A nanobody against a CoA pyrophosphatase from Nitrososphaerota

The starting design was a nanobody that sat across strands, loops and a short stretch of helix on its target, a CoA pyrophosphatase from Nitrososphaerota. All structures and outcomes here came from a structural model, and are plausible predictions that no experiment has checked.

Target sequence: MEVDFIRDSLACPLDPVLDEPGWRPAAVLLLICGRIPHVIMTEKPQHMRVHAGEISFPGGKPESVDADLCETALREAREEIGYGADRRSVVGQLGAVHTMNSRFTILPFVAVQERIPSMRANAEVDAILCIPLEPLLKTLAADTRRGKGMFTLQYMNKTIWGASARILEQVSSRLAGHRAGMR

Starting design: EVQLVESGGGVVQPGGSLRLSCAASGFTSKYSIDYWYRQAAGIERELIAAINSGVPPFYVDSVKGRFTISRDNSENTMYLQMNSLRAEDTGLYYCARVLLGRGGGLVDGEEIWGQGTLVTVSS

Modelled complex:
Amino acid sequence: MEVDFIRDSLACPLDPVLDEPGWRPAAVLLLICGRIPHVIMTEKPQHMRVHAGEISFPGGKPESVDADLCETALREAREEIGYGADRRSVVGQLGAVHTMNSRFTILPFVAVQERIPSMRANAEVDAILCIPLEPLLKTLAADTRRGKGMFTLQYMNKTIWGASARILEQVSSRLAGHRAGMR
Amino acid sequence: EVQLVESGGGVVQPGGSLRLSCAASGFTSKYSIDYWYRQAAGIERELIAAINSGVPPFYVDSVKGRFTISRDNSENTMYLQMNSLRAEDTGLYYCARVLLGRGGGLVDGEEIWGQGTLVTVSS
């Protein structure tokens, strides 16, 4: 699986706004990088009371300086993992996902590049994970414990679940759909 | 600068075996994830196997059960044992290494490729 195929599969016009009364907006950045495609994820510190050790994408809530949610995703990635690409690196977005416990609507934005950038975690991130994309996506499975439309993936001895897994399922679907359309 | 050199390619009959090696030189002490890719004529380079410490290796379905990836950390060398070779296994085999930082909070973002070793399976 080549980076150009991934870029073409995930490219789309941006619609970087959310307007859903009763839900809090958030954005995350899916950075897919390297000639061997890796997805960049973060691990929260294990000593946290909530989400200890959780694997997720860089991201967060919009702030007043953000022109839209795409800028939110880029600012959060710069702050959390030191990824300082500009907006032109963003090739598309995925469908929003909802977090029932915290009531966020998360809009995922996709950046794709040929080199794995140098990155540094801030204090809110315990580890930056460079995860080989194709092996990761092959672990996609239904999360029968959490219900319909929920998924898990496996990386080493860790489970990716919840919103992050639903986002990765969309990546898997887009790649599969694009490959079929190329026939 | 880190370099990877593949060796062990050659001509073999269907059903035969080969063992590929990937030696690293100029190595840093960073963590790494190691890969084997292959490229058949007229086809894009494809991942076939990957190895990372502490987990079972990954294989694509077409080679699972026939190929074994391994790594000798003391020699900074990775291997691909290829058994029950088929004509469709013919191609240029590359090793690749992604260097990671020493700990979870730092990534140096370096991706290194070998130049390839040719495997020809012909009757």
């Amino acid at each position: 699986m080549e980076v150009d195929f991934i870029r073409d599969s995930l490219a789309c016009p941006l619609d970087p706004v959310l307007d859903e009364p009763g839900w809090r907006p958030a954005a995350v950045l899916l950075l897919i990088c390297g000639r061997i495609p890796h997805v960049i994820m973060t691990e929260k510190p294990q000593h946290m009371r909530v989400h200890a050790g959780e694997i997720s994408f860089p991201g967060g809530k919009p702030e007043s300086v953000d022109a839209d949610l795409c800028e939110t995703a880029l600012r959060e990635a710069r702050e959390e993992i030191g990824y300082g690409a500009d907006r032109r690196s963003v090739v598309g977005q995925l469908g929003a996902v909802h977090t029932m416990n915290s009531r966020f609507t998360i809009l995922p934005f996709v950046a794709v590049q040929e080199r794995i950038p140098s990155m540094r975690a801030n204090a809110e991130v315990d580890a930056i994970l460079c995860i080989p994309l194709e092996p990761l996506l092959k672990t996609l499975a239904a999360d029968t414990r959490r219900g319909k439309g929920m998924f898990t993936l496996q990386y080493m001895n860790k489970t990716i679940w919840g919103a992050s897994a639903r986002i990765l399922e969309q990546v898997s679907s887009r790649l599969a759909g694009h490959r079929a359309g190329m026939r | 600068e880190v370099q990877l050199v593949e060796s062990g390619g050659g001509v073999v009959q269907p059903g035969g075996s080969l063992r590929l090696s990937c030696a690293a030189s100029g190595f840093t002490s960073k963590y790494s994830i190691d890969y084997w890719y292959r490229q058949a004529a007229g086809i894009e380079r494809e991942l076939i196997a990957a190895i990372n410490s502490g987990v079972p290796p990954f294989y694509v379905d077409s080679v699972k059960g026939r190929f074994t990836i391994s790594r000798d950390n003391s020699e900074n060398t990775m291997y691909l044992q290829m058994n029950s070779l088929r004509a469709e296994d013919t191609g240029l085999y590359y090793c690749a290494r992604v260097l990671l930082g020493r700990g979870g909070g730092l990534v140096d973002g370096e991706e290194i490729w070998g130049q390839g070793t040719l495997v020809t399976v012909s009757s």

Residues are numbered sequentially along each chain, without an antibody numbering scheme. In the binder's CDR3 loop, Gly104, Gly105 and Val107 formed backbone-to-backbone hydrogen bonds with target Ile128, Ala121 and Met119, respectively, while binder Glu111 bonded to the backbone of target Arg35 and Ile36. Tyr35 in CDR1 reached target His38 and Pro132, and CDR2 lay against target Pro135 and Met156. The framework also took part, with Tyr37 and Trp113 resting on target Ile36.

1. Swapping binder aspartate 108 to asparagine lowered predicted affinity. The backbone of this CDR3 residue had hydrogen-bonded to target Ser118. Asparagine has nearly the same shape and could in principle keep that bond, so the lost charge may have mattered, but the model could not place the variant reliably. The starting design remained the running best.

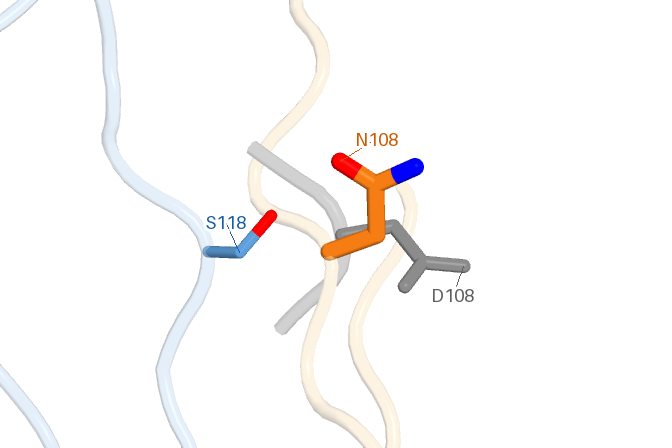
Binder aspartate 108 to asparagine beside target Ser118, with the old side chain in gray, the new one in orange and the target in blue. Throughout, dashed lines are the polar contacts of just the one model drawn; the text counts only contacts that most of the models share.

2. A design combining phenylalanine 58 to tyrosine, valine 107 to tryptophan and glycine 109 to tyrosine ranked lower. Binder Phe58 had rested on target Pro135, Val107 had nestled among target Met119, Ile128 and Cys130, and Gly109 had skimmed a target loop. The bulky CDR3 rings may have crowded this surface, although no dependable pose emerged and no single swap could be blamed.

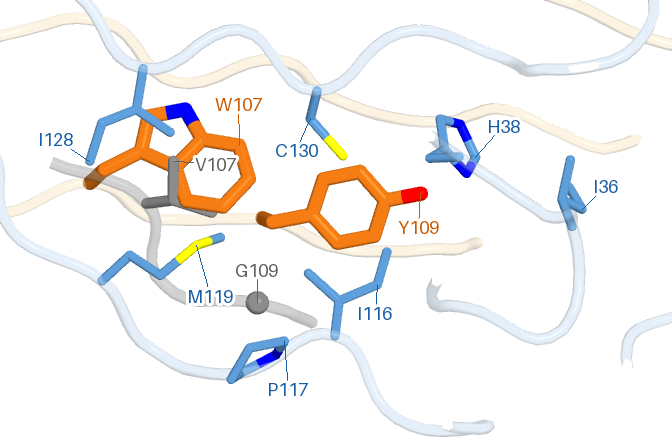
Binder valine 107 to tryptophan and glycine 109 to tyrosine, near target Ile116, Met119, Ile128 and Cys130.

3. With tyrosine 35 changed to methionine in CDR1, computed binding went down. The tyrosine had hydrogen-bonded to target His38 and lain against Pro132. The new placement was uncertain, but methionine has neither a hydroxyl nor a flat ring to set against a proline, which plausibly accounted for the loss.

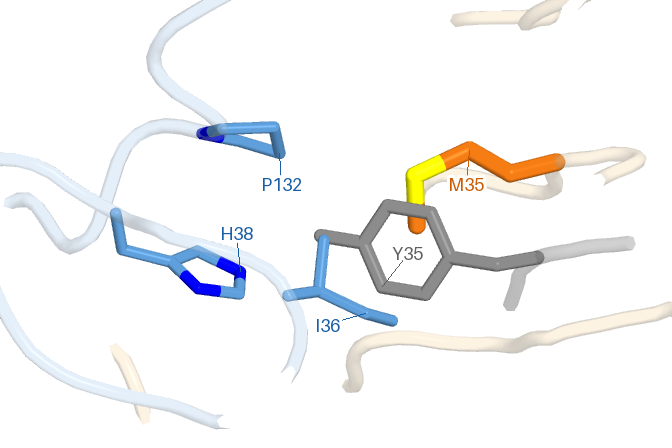
Binder tyrosine 35 to methionine, with target Ile36, His38 and Pro132.

4. The swap of phenylalanine 58 to tyrosine, made alone, outperformed the starting design in silico and gave the new running best. This CDR2 ring now only grazed target Pro135, while elsewhere the backbone of binder Glu111 gained a hydrogen bond to target Arg35. The local contacts did not explain the gain, but the result pointed to the CDR3 swaps as the likely liability in design 2.

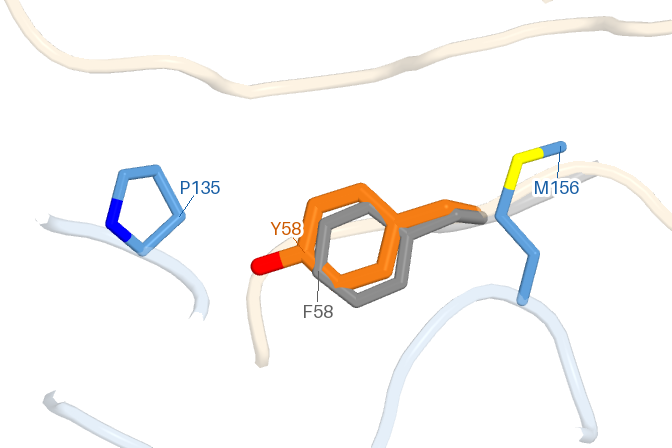
Binder phenylalanine 58 to tyrosine near target Pro135 and Met156, with the old binder laid onto the new pose.

5. Changing valine 98 to leucine made the binder far less likely to bind, by the model. Val98, early in CDR3, had made hydrophobic contact with target Ile116, and its replacement could not be positioned with confidence. Leucine is also nonpolar but is longer and branches farther out, suggesting that size and shape mattered here.

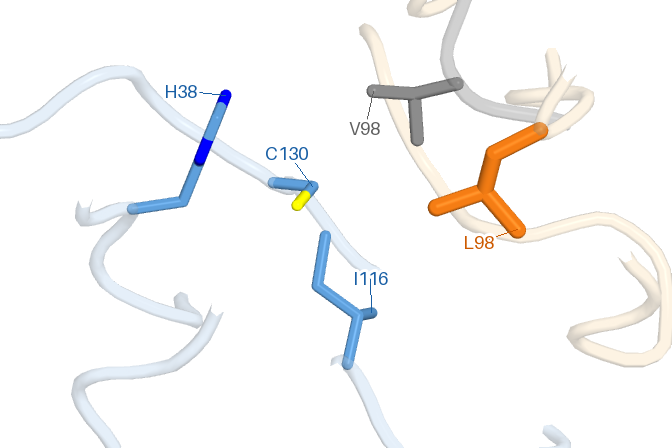
Binder valine 98 to leucine, with target His38, Ile116 and Cys130.

6. The design carrying aspartate 108 to histidine ranked below the running best. Its pose was too uncertain to show whether the backbone bond to target Ser118 survived. Like asparagine, histidine removes the negative charge, so the carboxylate may have helped through electrostatics or by shaping the loop.

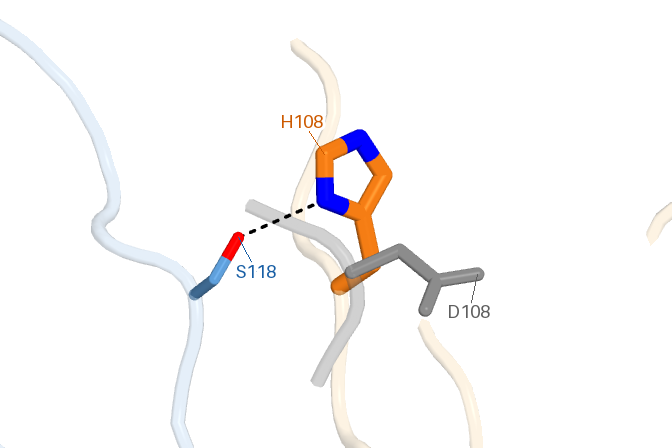
Binder aspartate 108 to histidine, beside target Ser118.

7. After a swap of glutamate 110 to serine, predicted affinity was lower. This CDR3 residue had made no persistent contact with the target, and the variant had no well-defined placement, so the contacts left the result unexplained.

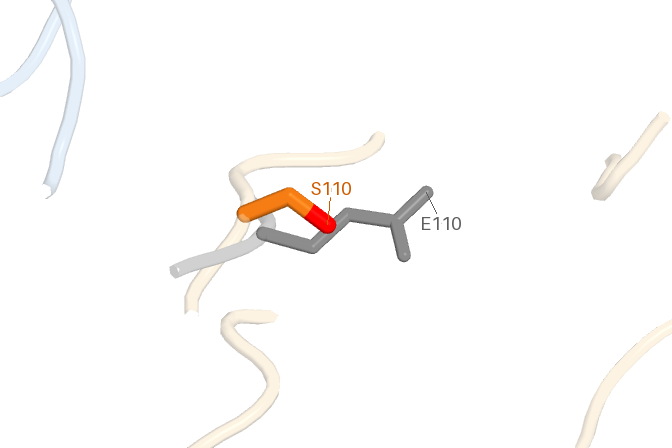
Binder glutamate 110 to serine, with no target residue near enough to be drawn.

8. When glutamate 111 was changed to aspartate, computed binding fell sharply. In the running best, this CDR3 residue had hydrogen-bonded to target Arg35 through both its backbone and its side chain, and had leaned on target Ile116. The variant yielded no trustworthy pose. Aspartate keeps the charge but is a methylene shorter, so reach was probably what it lacked.

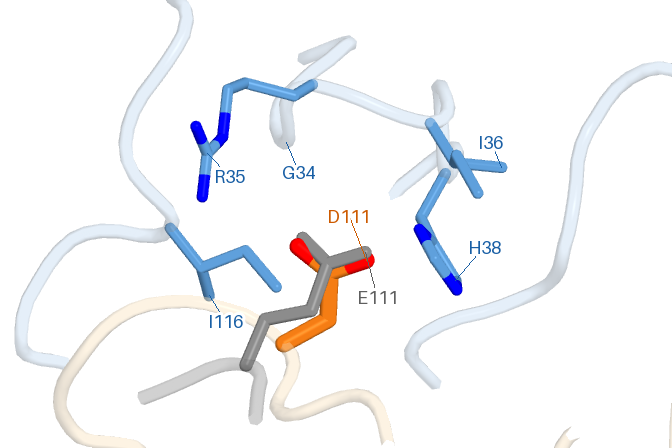
Binder glutamate 111 to aspartate, with target Gly34, Arg35, Ile36, His38 and Ile116.

9. The pairing of asparagine 52 to methionine with glycine 105 to isoleucine underperformed in silico. Asn52 in CDR2 had touched target Met156, and Gly105 in CDR3 had bonded to the backbone of target Ala121. A branched residue may not accommodate a turn that glycine makes easily, but with simultaneous swaps and an unsettled pose this remained conjecture.

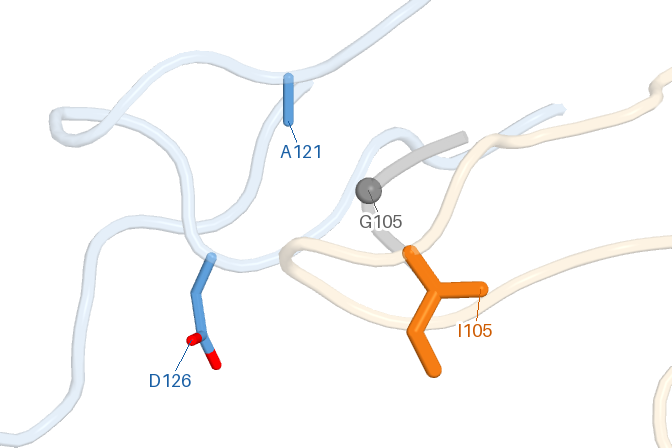
Binder glycine 105 to isoleucine, with target Ala121 and Asp126.

10. Combining aspartate 108 to asparagine with isoleucine 112 to glutamine gave a lower-ranking design. Binder Ile112 had no lasting target contact, and the fate of the bond from Asp108 to target Ser118 could not be read. The result agreed with the earlier swaps of Asp108, leaving the glutamine's own effect unknown.

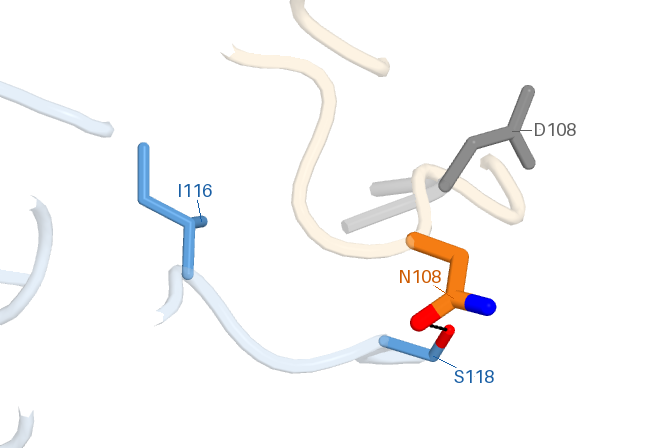
Binder aspartate 108 to asparagine, with target Ile116 and Ser118.

11. With tyrosine 58 to leucine and isoleucine 112 to leucine, predicted affinity was far lower. Binder Tyr58 had only brushed target Pro135 and Ile112 had no steady partner, so the old contacts hardly explained so large a drop, and the new ones were unresolved. An aromatic ring at 58 may have mattered, though that swap was not isolated.

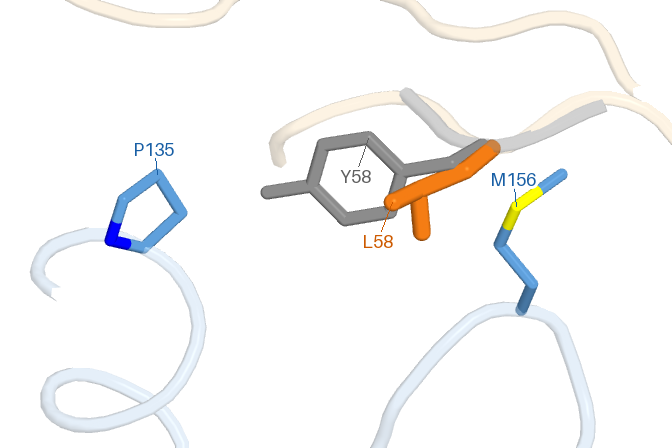
Binder tyrosine 58 to leucine near target Pro135 and Met156, with the variant laid onto the earlier design's pose.

12. Swapping tyrosine 35 to leucine sent computed binding down steeply. In the running best the ring had lain against target Pro132, whereas the leucine variant found no convincing position. Together with the methionine result, this suggested that hydrophobic bulk alone could not stand in for tyrosine at this CDR1 site.

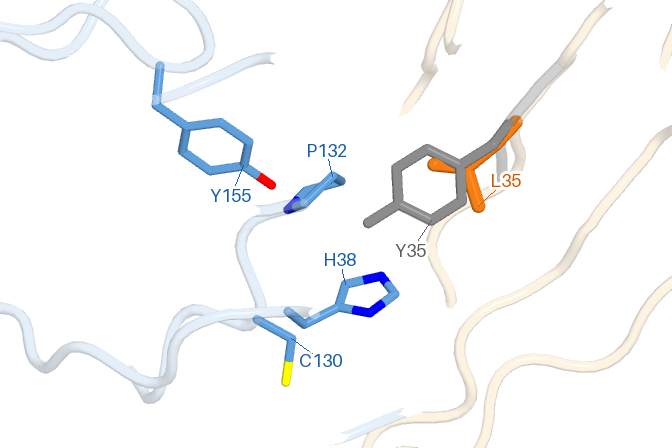
Binder tyrosine 35 to leucine near target His38, Cys130, Pro132 and Tyr155, with the variant superimposed on the earlier design's pose.

13. A design with valine 107 to tryptophan and glycine 109 to methionine ranked far lower. Binder Val107 had combined a backbone bond to target Met119 with a hydrophobic fit against Met119, Ile128 and Cys130, while binder Gly109 passed lightly over target Ile116 and Pro117. Larger side chains might have pushed this stretch away from the target, although the model offered no firm geometry.

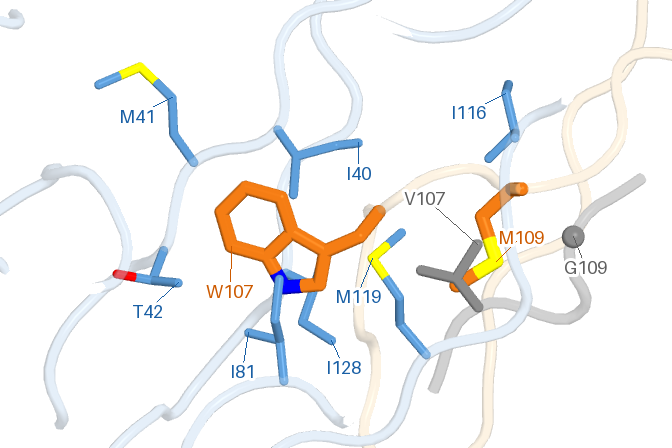
Binder valine 107 to tryptophan and glycine 109 to methionine near target Ile40, Ile116, Met119 and Ile128, with the variant laid onto the earlier design's pose.

14. Together, alanine 50 to leucine, valine 107 to phenylalanine and glycine 109 to leucine left the binder much less likely to bind, by the model. Ala50 in CDR2 had no regular target contact, and the new residues could not be located reliably. Enlarging binder positions 107 and 109 had again accompanied a loss, consistent with limited room around target Met119 and Ile116, though neither position was changed alone.

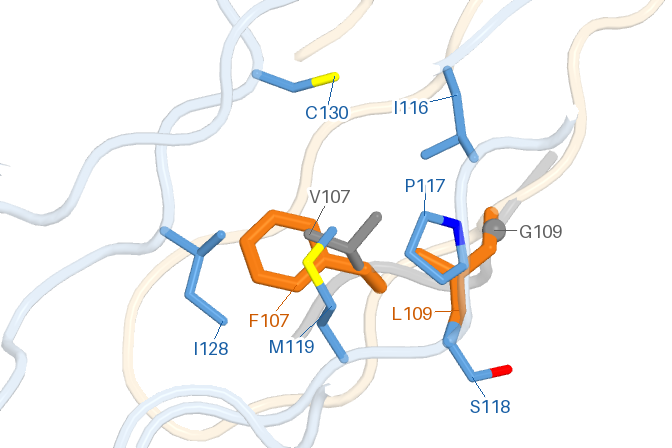
Binder valine 107 to phenylalanine and glycine 109 to leucine, with target Ile116 through Met119, Ile128 and Cys130.

15. With asparagine 52 to glutamine, serine 53 to proline and glycine 104 to alanine, computed binding went up. Where binder Asn52 had touched target Met156, the longer Gln52 hydrogen-bonded to target Tyr155. Pro53 grazed target Met156, whereas the serine had held no steady contact. In CDR3, Ala104 kept the backbone bond to target Ile128 and set its methyl group against Ala127. Binder Glu111 meanwhile lost the bond from its backbone to target Arg35 and its contact with Ile116. The new contacts presumably outweighed these losses, but the credit could not be divided. All three swaps joined Tyr58 in the running best.

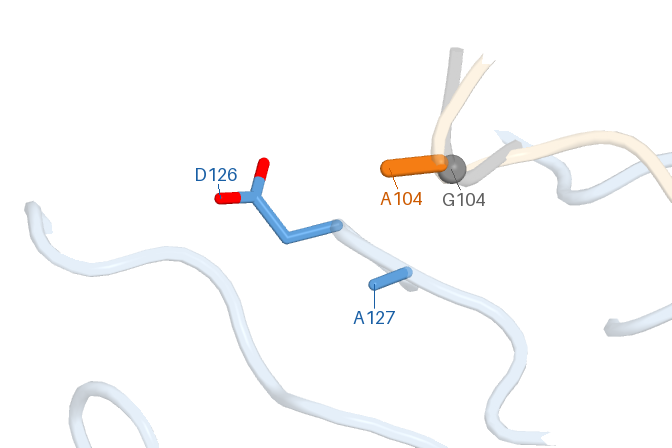
Binder glycine 104 to alanine, with target Asp126 and Ala127.

16. The combination of alanine 96 to histidine, alanine 104 to tryptophan and glycine 105 to isoleucine greatly underperformed in silico. Binder Ala96 had made only glancing contact with target Ile36, while Ala104 and Gly105 had bonded to the backbones of target Ile128 and Ala121. Added bulk may have disturbed that close approach, but there was no credible pose to confirm it.

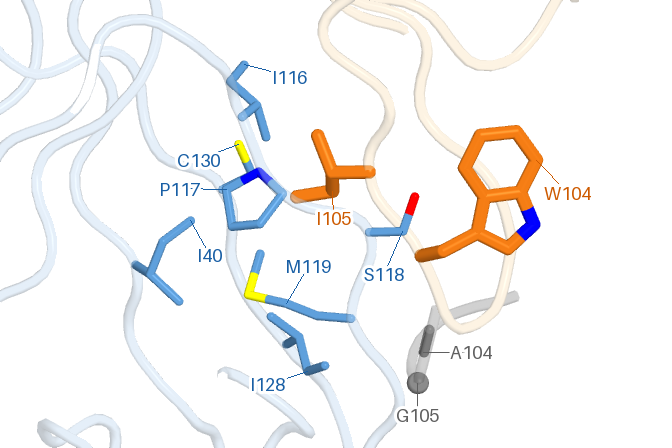
Binder glycine 105 to isoleucine and alanine 104 to tryptophan near target Ile116, Met119, Ile128 and Cys130, with the variant laid onto the earlier design's pose.

17. Changing proline 57 to leucine and leucine 99 to threonine raised predicted affinity, and both swaps entered the running best. Pro57 in CDR2 had lacked a stable partner, but Leu57 settled against target Met156, as did binder Gln52. Position 99 in CDR3 had no steady target contact before or after. Better burial of the nonpolar methionine was a reasonable explanation, although an indirect effect of Thr99 could not be excluded.

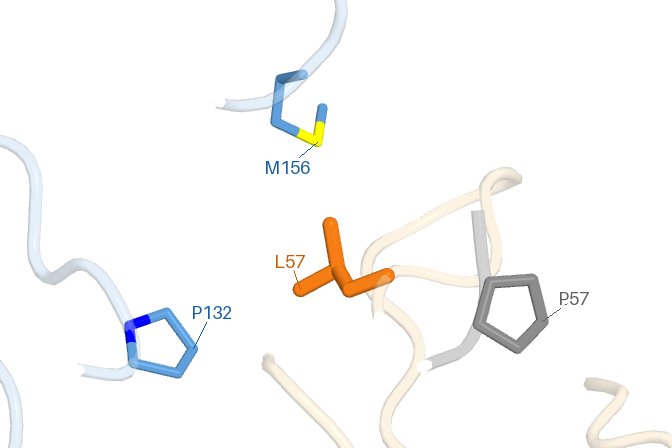
Binder proline 57 to leucine, with target Pro132 and Met156.

18. A design with valine 98 to phenylalanine, leucine 100 to tyrosine and alanine 104 to tryptophan ranked far below the running best. Binder Val98 had by now lain against target His38, whereas Phe98 met Ile116 and Cys130. Tyr100 kept the leucine's contact with target Cys130 and added hydrogen bonds to the backbones of Ile128 and Cys130. Trp104 preserved the alanine's contacts with target Ala127 and Ile128. These contacts did not account for the drop, though fitting so many large rings may have strained CDR3.

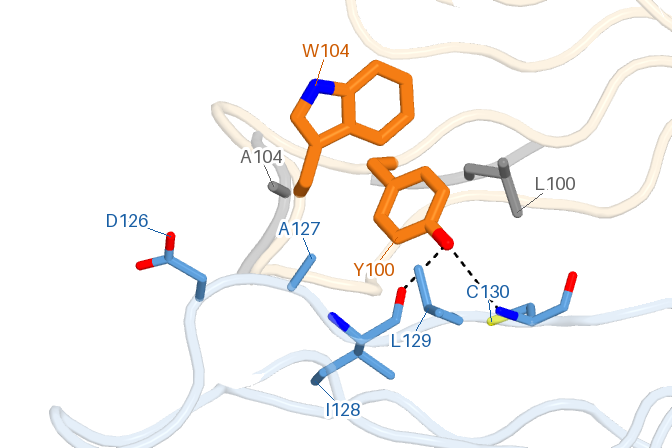
Binder alanine 104 to tryptophan and leucine 100 to tyrosine, along target Asp126 through Cys130.

The best design overall was design 17, which carried Gln52, Pro53, Leu57, Tyr58, Thr99 and Ala104. It ranked far higher than the starting design, and its interface was predicted with moderate confidence.

Final design: EVQLVESGGGVVQPGGSLRLSCAASGFTSKYSIDYWYRQAAGIERELIAAIQPGVPLYYVDSVKGRFTISRDNSENTMYLQMNSLRAEDTGLYYCARVTLGRGAGLVDGEEIWGQGTLVTVSS

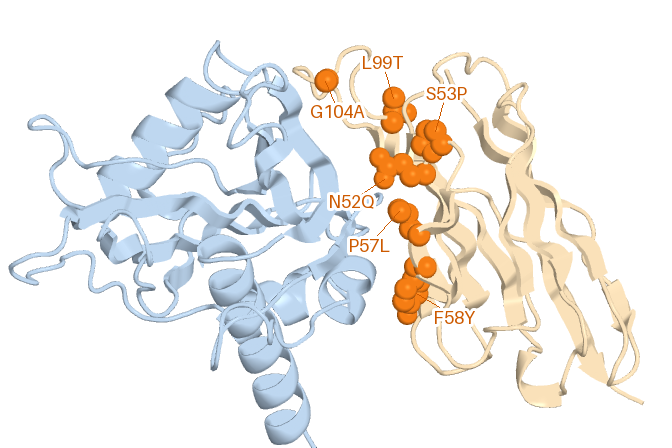
The whole final complex, with the target in pale blue, the binder in pale orange and the side chains that differ from the start as orange spheres.

Against this target, the predictions favored a CDR3 that ran close enough to bond backbone to backbone with target Met119, Ala121 and Ile128. That stretch did best with compact residues, namely Ala104, Gly105, Val107 and Gly109. Single swaps gave the clearest support for binder Tyr35 against target His38 and Pro132, a short valine at 98, and a full-length glutamate at 111, which in the final design formed a salt bridge with target Arg35. Binder Asp108 and Glu110 were also preferred to the replacements tried, although neither was a steady part of the final interface.

In CDR2, the predictions favored tyrosine at 58, which ended up against target Pro135 and Lys138. They also favored a long amide at 52 reaching target Tyr155 and a nonpolar side chain at 57 covering target Met156, though both arrived with other swaps. The changes to avoid, by the model, were aliphatic replacements for binder Tyr35, shortening Glu111, removing the nearby acidic side chains, and loading CDR3 with bulky residues, even where these appeared to add contacts.